Mutants of an antibody Fv against a HicA family toxin

The target is a bacterial HicA family toxin from a type II toxin-antitoxin system.

Target sequence (residues named without a prefix): MTEINKLLFRILRGASDNNIPFDGICHLLRKLGFQERVRGSHYIFTKEGAVEILNLQPKEGNAKVYQVKQVCQIILKYHLGDQDE

Starting Fv (heavy chain H: and light chain L:, each numbered sequentially): VH: EVQLVESGAEVKKPGSSVKVSCKASGDGFSRAAISWVRQAPGQGLEWMGGIIAKPGYTNYAQKFQGRVTITADESTSTAYMELSSLRSEDTAVYYCARDIYGLEGVSEDAYAFAVWGQGTTVTVSS VL: QSALTQPASVSGSLGQSVTISCTGSSSDLDDDNYVSWYQQHPGKAPNLMIYDSNRASGVSNRFSGSKSGNTASLTISGLQAEDEADYYCSSDRFILRSVFGGGTKLTVL

The predicted pose of the binder on its target:
Amino acid sequence: MTEINKLLFRILRGASDNNIPFDGICHLLRKLGFQERVRGSHYIFTKEGAVEILNLQPKEGNAKVYQVKQVCQIILKYHLGDQDE
Amino acid sequence: EVQLVESGAEVKKPGSSVKVSCKASGDGFSRAAISWVRQAPGQGLEWMGGIIAKPGYTNYAQKFQGRVTITADESTSTAYMELSSLRSEDTAVYYCARDIYGLEGVSEDAYAFAVWGQGTTVTVSS
Amino acid sequence: QSALTQPASVSGSLGQSVTISCTGSSSDLDDDNYVSWYQQHPGKAPNLMIYDSNRASGVSNRFSGSKSGNTASLTISGLQAEDEADYYCSSDRFILRSVFGGGTKLTVL
């Protein structure tokens, strides 16, 4: 299993939310089909078909806990963990 | 010592439903993935679907979408699988299986069906 | 159904080695898939043997798993009579999205 799929498992289980690397969660969102736009220190993620807009900022190289929870909820709402080719 | 104990054998008529329970012992039920896997007589293993009770994520094999419902009760550490509109070809042994997450000596990133219930035989006949 | 193809049977002599293959499409089995192997004796529940490249607790070092391209392999060395069983591969790209191979009956001669 790849590192990105391992990160997805950790996010979905919710047990390690304070240790999610910011670059990792950004890579995961791109792999899940989000479009990334950078505005200053803000990383803005959108996806066609999803109403939510994610506005992320790193904190000492990690994603903030509430941002990890937001990403988890969007993955659950739209069943994004089920990404087939 | 994580163990999974399933409910007893069932005999059902075509068109009815069956609900099989799977009670987990030990810690970590809520964040483990519990899957249901069936095996018809003389046939192979067939994944039906599964659940992670927290945060409430479920998924089903396309073949069973619309007929299977998988739920979990965190307070009793019990998962349930209900299969509706039963046919004779649903005659099988139904296993629950818990993933390897949280077991001693295992990386938190590992995934596999590490603990299996004893199986519940469901027979569908008129 | 089997999105993963296994030989229906394989055989090997006591003390020899045998390899059981598990082949899928790129969507079912590639570098991103988590692959595991299960042993099932008649009338019993499956037992986890290999998850990715790791042996499950209590599994003999005679069992090893590997993956290359779209094929995973289970190798059993030093065959013993108790190794005679059905063997299943499973792949999962994501938690709760699993598929099993059709199974392989191993006969020890």

All structures and changes in binding described here are computed predictions, not measurements.

Would H:A33V make the starting binder better?

Prediction: Probably not; it looks unchanged. H:Ala33, in CDR-H1, only grazes the target's Arg13, while the larger valine reaches Phe9. H:Ile52 also settles against Leu12 and Arg13, but hydrogen bonds and a salt bridge are lost elsewhere, which may cancel the extra packing. The starting Fv remains the template, the best design so far, on which the next mutant is built.

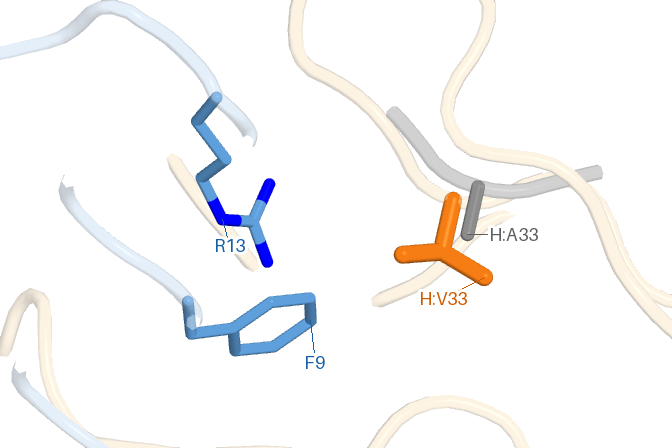
H:A33V beside target Phe9 and Arg13, with the old side chain in gray, the new one in orange and the target's residues in blue. In every panel, a dashed line is a polar contact in that particular model; the text counts only contacts that most of the models share.

How does binding shift, if at all, with H:D99Q?

Prediction: It shifts downward. H:Asp99, in CDR-H3, forms a salt bridge with Arg13. Glutamine can hydrogen-bond but has no negative charge, so losing that pairing is the likely cause. The mutant cannot be placed reliably on the target, leaving its own contacts unknown.

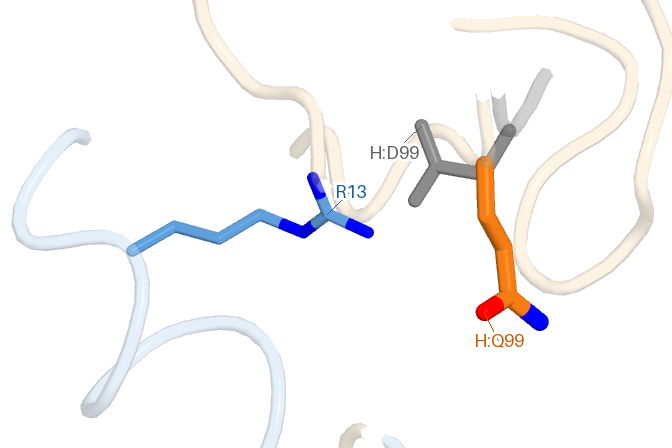
H:D99Q laid onto the template's pose, with target Arg13.

Would H:Y57S be a stronger or a weaker candidate for binding the target?

Prediction: Far weaker, it seems. In CDR-H2, the ring of H:Tyr57 rests on Leu76, part of a target helix. Serine is probably too small and polar to cover that hydrophobic side chain, though the mutant's modelled complex is too uncertain to confirm this.

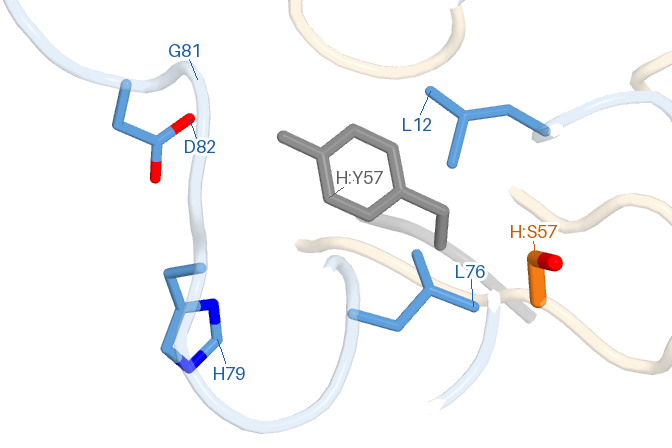
H:Y57S with target Leu12, Leu76, His79, Gly81 and Asp82.

Relative to the template, is H:Y101A modelled as a tighter or a looser binder?

Prediction: Neither; the expected affinity is about the same. H:Tyr101, in CDR-H3, lies against Arg13, which alanine hardly reaches. H:Arg31 also stops packing on Arg13 but gains a hydrogen bond to the Gly14 backbone, and L:Phe94 meets Asn5. This ring appears dispensable, perhaps because other residues compensate.

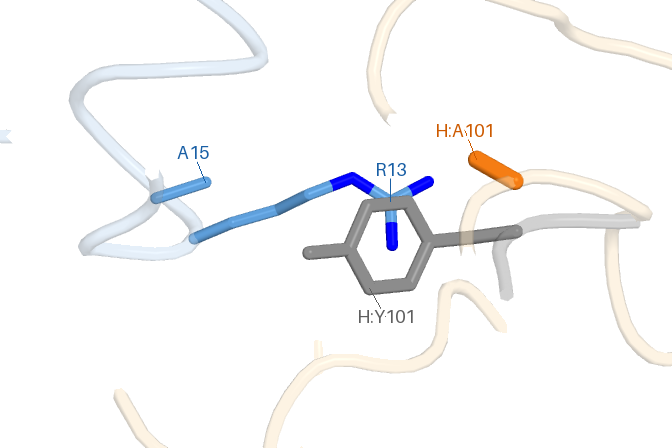
H:Y101A with target Arg13 and Ala15.

Is H:Y57N expected to keep, gain or lose binding?

Prediction: It is likely to lose binding. Asparagine replaces the ring that covers Leu76, and no dependable arrangement of the complex emerges. With serine and asparagine both falling short, this position seems to need a large packing surface that a small polar side chain cannot supply.

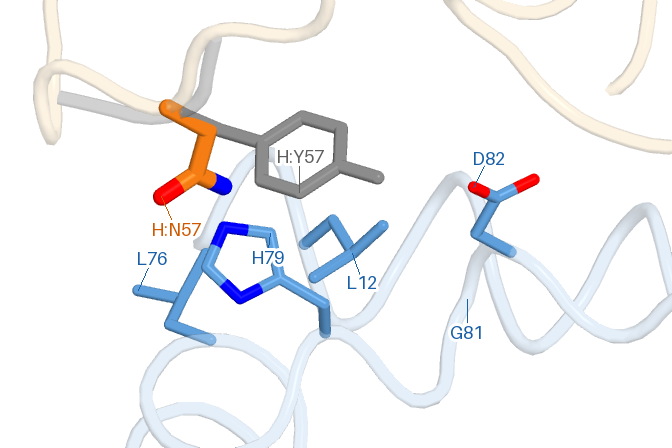
H:Y57N laid onto the template's pose, with target Leu12, Leu76, His79, Gly81 and Asp82.

Would H:P55S improve the binder?

Prediction: Probably, yes, and by a large margin. H:Pro55, in CDR-H2, sits against Leu76. Serine keeps that contact, adds packing with Leu12 and hydrogen-bonds to the Leu12 backbone. Nearby, H:Ile52 reaches Leu12, while H:Arg31 meets Ala15 and trades a hydrogen bond to the backbone of Arg13 for one to that of Gly14. Proline is rigid and cannot donate a hydrogen bond, so serine plausibly lets the loop fit the end of this target helix more closely. H:P55S joins the template.

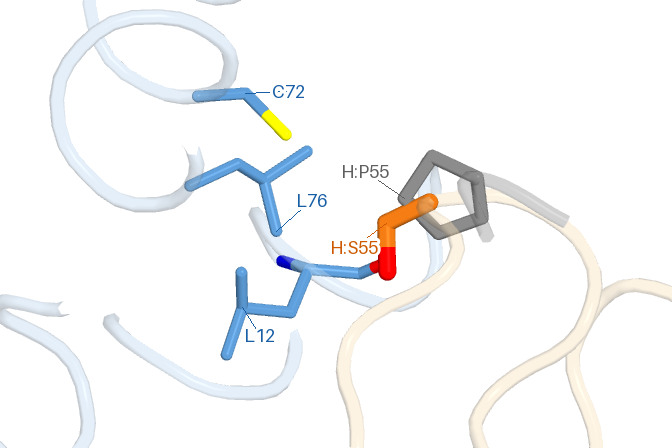
H:P55S with target Leu12, Cys72 and Leu76.

Which way, if any, does L:F94L move binding?

Prediction: It hardly moves. In the new template, L:Phe94 of CDR-L3 only brushes Met1, Asn5 and Gln83. Leucine leans instead on Asp84 in the target's acidic tail, an unpromising partner for a hydrophobic side chain. The template keeps phenylalanine.

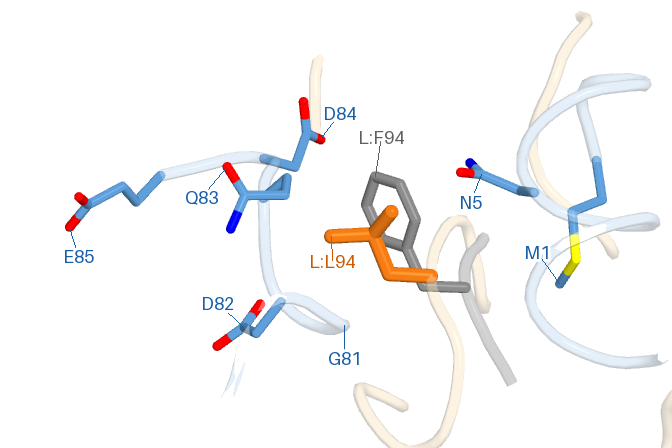
L:F94L with target Met1, Asn5 and the tail from Gly81 to Glu85.

Would L:D92L make a stronger or a weaker candidate?

Prediction: Stronger, it seems. L:Asp92, in CDR-L3, has no consistent contact with the target, whereas leucine lies against Phe9. In CDR-H2, H:Tyr57 leaves Gly81, packs against Ile75 and hydrogen-bonds to the Leu80 backbone, and the backbone of H:Thr58 bonds to His79. Replacing a charge with a hydrocarbon beside an aromatic ring makes chemical sense, although the gain may owe as much to those heavy-chain adjustments. The template becomes H:P55S+L:D92L.

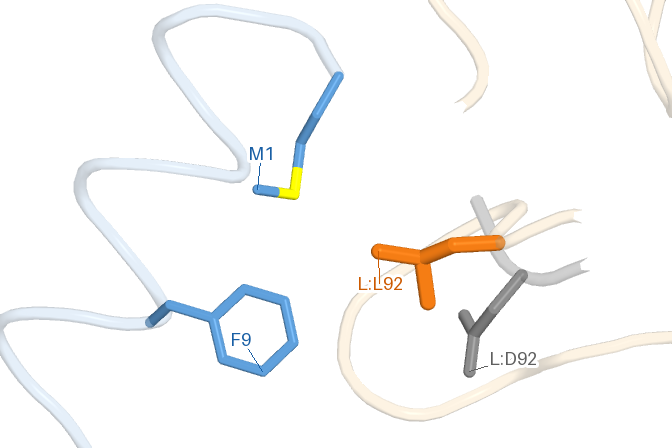
L:D92L with target Met1 and Phe9.

Is L:F94E predicted to bind more tightly or more loosely than the template?

Prediction: Neither; the two are about level. L:Phe94 now rests on Gln83 and Asp84, and glutamate instead brings a negative charge close to Asp82. H:Tyr57 shifts toward Gly81, and L:Leu96 takes over from L:Leu92 on Phe9. The like charges carry no evident net cost, perhaps because the tail can adjust. The mutation is not kept.

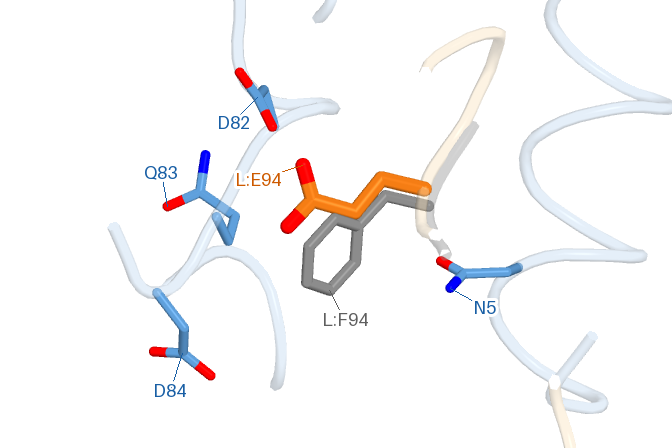
L:F94E with target Asn5, Asp82, Gln83 and Asp84.

Should L:R97H be expected to keep, gain or lose binding?

Prediction: It is likely to keep it. L:Arg97, in CDR-L3, forms salt bridges with Asp82 and Asp84. The shorter, mostly neutral histidine only skims Asp84, while L:Phe94 picks up Asp82. These salt bridges seem to add little, as is common for charge pairs on a mobile chain end. Arginine stays in the template.

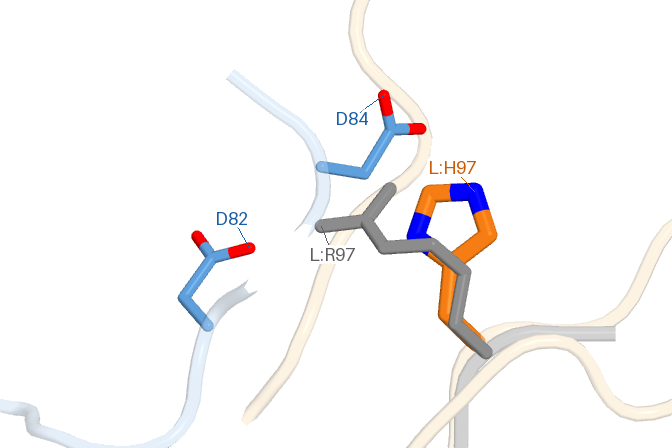
L:R97H with target Asp82 and Asp84.

Would L:Y34K make the binder better?

Prediction: Probably not; it looks much the same. L:Tyr34, in CDR-L1, lies against Met1, and so does lysine, whose long hydrocarbon stem can presumably stand in for the ring. A salt bridge between H:Asp109 and Arg10 disappears without apparent penalty. The template is unchanged.

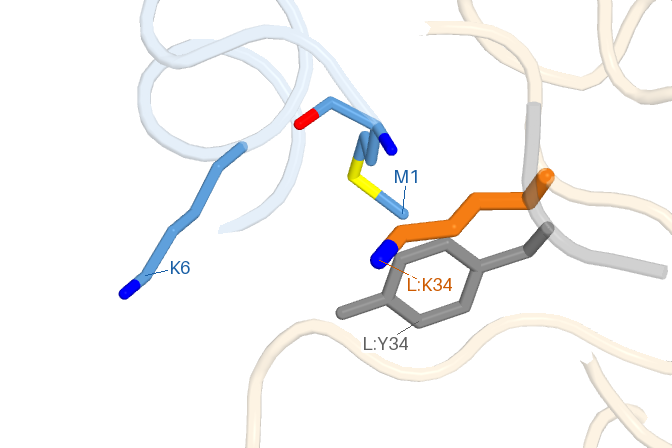
L:Y34K with target Met1 and Lys6.

Does binding shift with H:K54N, and in which direction?

Prediction: It does not shift appreciably. H:Lys54, in CDR-H2, packs against Arg13, whereas asparagine hydrogen-bonds to that residue's backbone. H:Ser55 loses its packing with Leu12, and L:Leu96 replaces L:Leu92 on Phe9. This looks like an even exchange, and lysine stays.

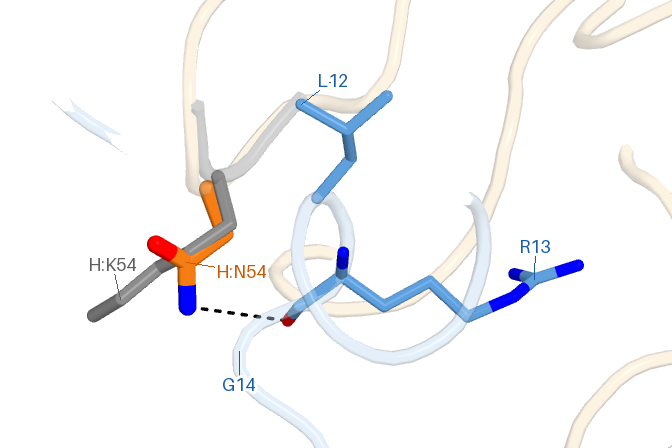
H:K54N with target Leu12, Arg13 and Gly14.

Would L:F94G be a stronger or a weaker candidate than the template?

Prediction: Stronger, it seems. The ring's packing against Gln83 and Asp84 goes, and glycine makes only glancing contact with Asn5 and Phe9. Its neighbour L:Arg93, however, gains a hydrogen bond to the Asp84 backbone and rests on Glu85. Since leucine and glutamate make little difference here, the benefit may come from glycine's flexibility or its lack of a side chain, letting CDR-L3 and the tail settle together. The template becomes H:P55S+L:D92L+L:F94G.

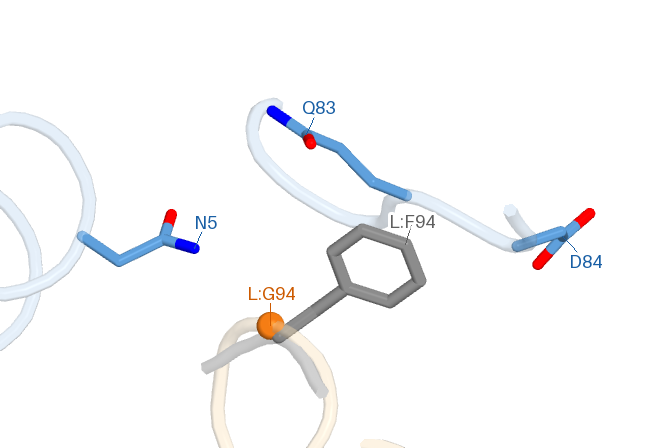
L:F94G with target Asn5, Gln83 and Asp84.

Compared with the template, is H:Y111F modelled as tighter or looser?

Prediction: Neither; the computed affinity roughly matches. H:Tyr111, in CDR-H3, packs against Phe9, and phenylalanine does the same, suggesting that the hydroxyl is unnecessary. L:Leu96 also reaches Phe9, while L:Arg93 loses its hydrogen bond to Asp84. Tyrosine is retained.

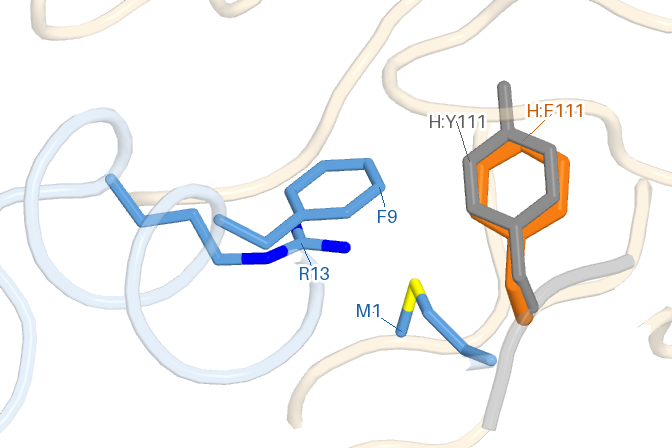
H:Y111F with target Met1, Phe9 and Arg13.

Is L:R93K likely to keep, gain or lose binding?

Prediction: It should keep it. Lysine preserves the positive charge but gives up arginine's hold on the Asp84 backbone and Glu85, scarcely touching Gln83 and Asp84. That weighs against those arginine contacts being the main reason for the gain from L:F94G. The template stays as it is.

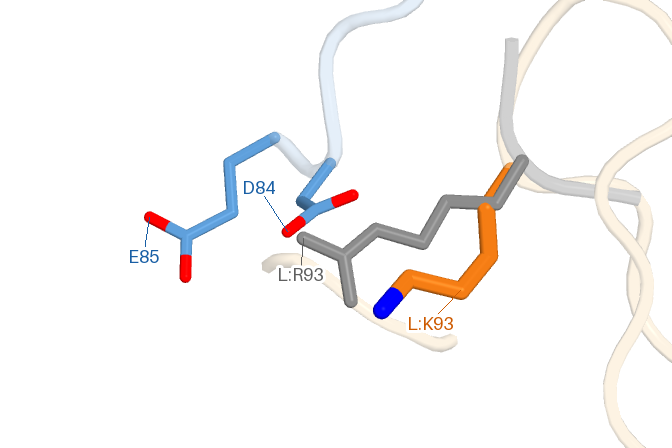
L:R93K with target Asp84 and Glu85.

Would H:D109E give a better binder?

Prediction: Probably not; it looks equivalent. H:Asp109, in CDR-H3, lies against Lys6, and the longer glutamate keeps this contact while adding a salt bridge to it. The attraction may be offset by the cost of ordering flexible side chains and displacing their water. The mutation is not carried forward.

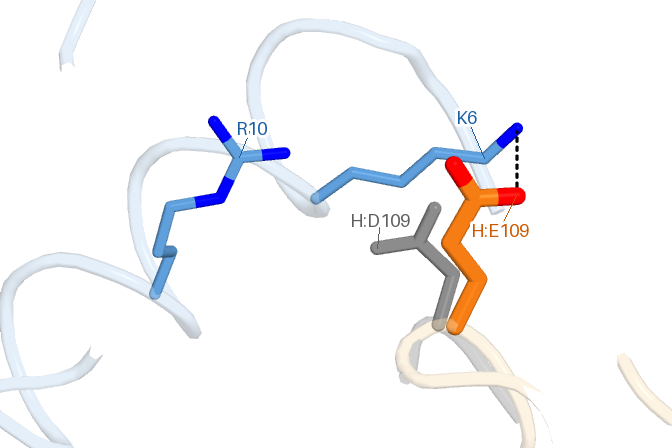
H:D109E with target Lys6 and Arg10.

How, if at all, does H:I34T shift binding?

Prediction: It stays about level. Neither isoleucine nor threonine at this CDR-H1 position makes lasting contact with the target. Elsewhere, H:Arg31, H:Glu108 and L:Leu96 gain contacts with Arg13, Arg10 and Phe9 respectively, and L:Arg93 leaves Glu85, with no clear net effect. Isoleucine remains.

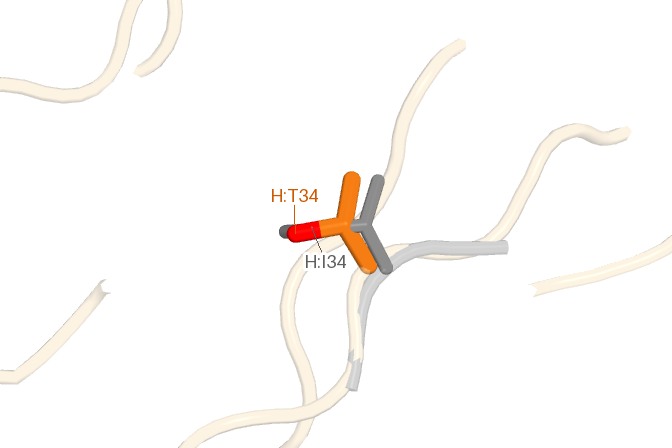
H:I34T, with no target residue near enough to be drawn.

Would L:I95D be a stronger or a weaker candidate for binding?

Prediction: Far weaker, it seems. L:Ile95, in CDR-L3, nestles against Asn5, Leu8 and Phe9 on one face of a target helix. Aspartate loses this packing, contacts Gln83 and hydrogen-bonds to its backbone, and ends up near the like charge of Asp82. CDR-L1 gains hydrogen bonds to Met1 and Thr2, but H:Ser55 loses Leu76 and H:Tyr57 loses its packing with Ile75 and His79. Replacing a hydrophobic anchor with a charge appears to unsettle both chains' contacts. The template keeps isoleucine.

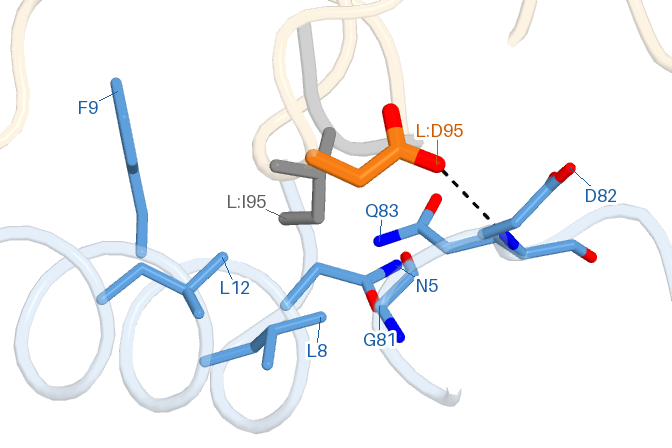
L:I95D with target Asn5, Leu8, Phe9, Leu12, Gly81, Asp82 and Gln83.

The best design overall is H:P55S+L:D92L+L:F94G. It is predicted to bind far better than the starting Fv, and its interface is modelled with confidence.

Final sequence: VH: EVQLVESGAEVKKPGSSVKVSCKASGDGFSRAAISWVRQAPGQGLEWMGGIIAKSGYTNYAQKFQGRVTITADESTSTAYMELSSLRSEDTAVYYCARDIYGLEGVSEDAYAFAVWGQGTTVTVSS VL: QSALTQPASVSGSLGQSVTISCTGSSSDLDDDNYVSWYQQHPGKAPNLMIYDSNRASGVSNRFSGSKSGNTASLTISGLQAEDEADYYCSSLRGILRSVFGGGTKLTVL

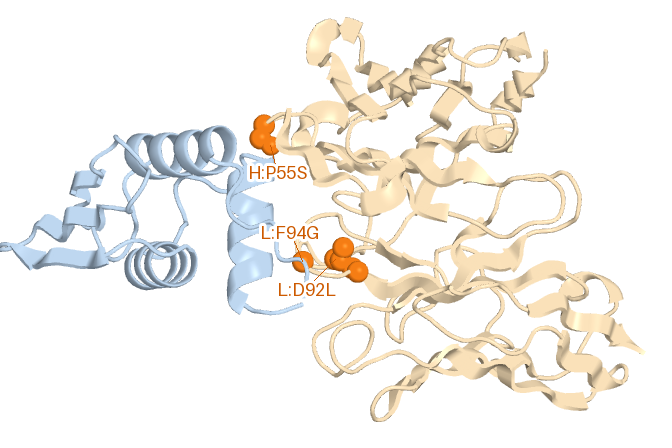
The whole final complex, with the target in pale blue, the binder in pale orange and the side chains that differ from the start as orange spheres.

Against this target, the predictions favor a binder that covers the hydrophobic helical surface formed by Leu8, Phe9, Leu12, Ile75 and Leu76. That calls for a large ring like H:Tyr57 and a hydrophobic side chain like L:Ile95, supported by H:Ile52 and an aromatic residue at H:111. Leucine is preferred to aspartate at L:92, although its own contact with Phe9 comes and goes. Among the charge pairs tested, the one that appears to matter joins H:Asp99 to Arg13.

The predictions also favor small residues beside the hydrophobic anchors: serine at H:55, which bonds to the Leu12 backbone, and glycine at L:94. They are largely indifferent to the single mutations tried at H:101, H:109, L:34, L:93 and L:97, so adding a salt bridge to Lys6 or preserving those to the acidic tail seems to offer little. The changes to avoid, by these predictions, are a small polar residue at H:57, loss of the negative charge at H:99 and an acidic residue at L:95.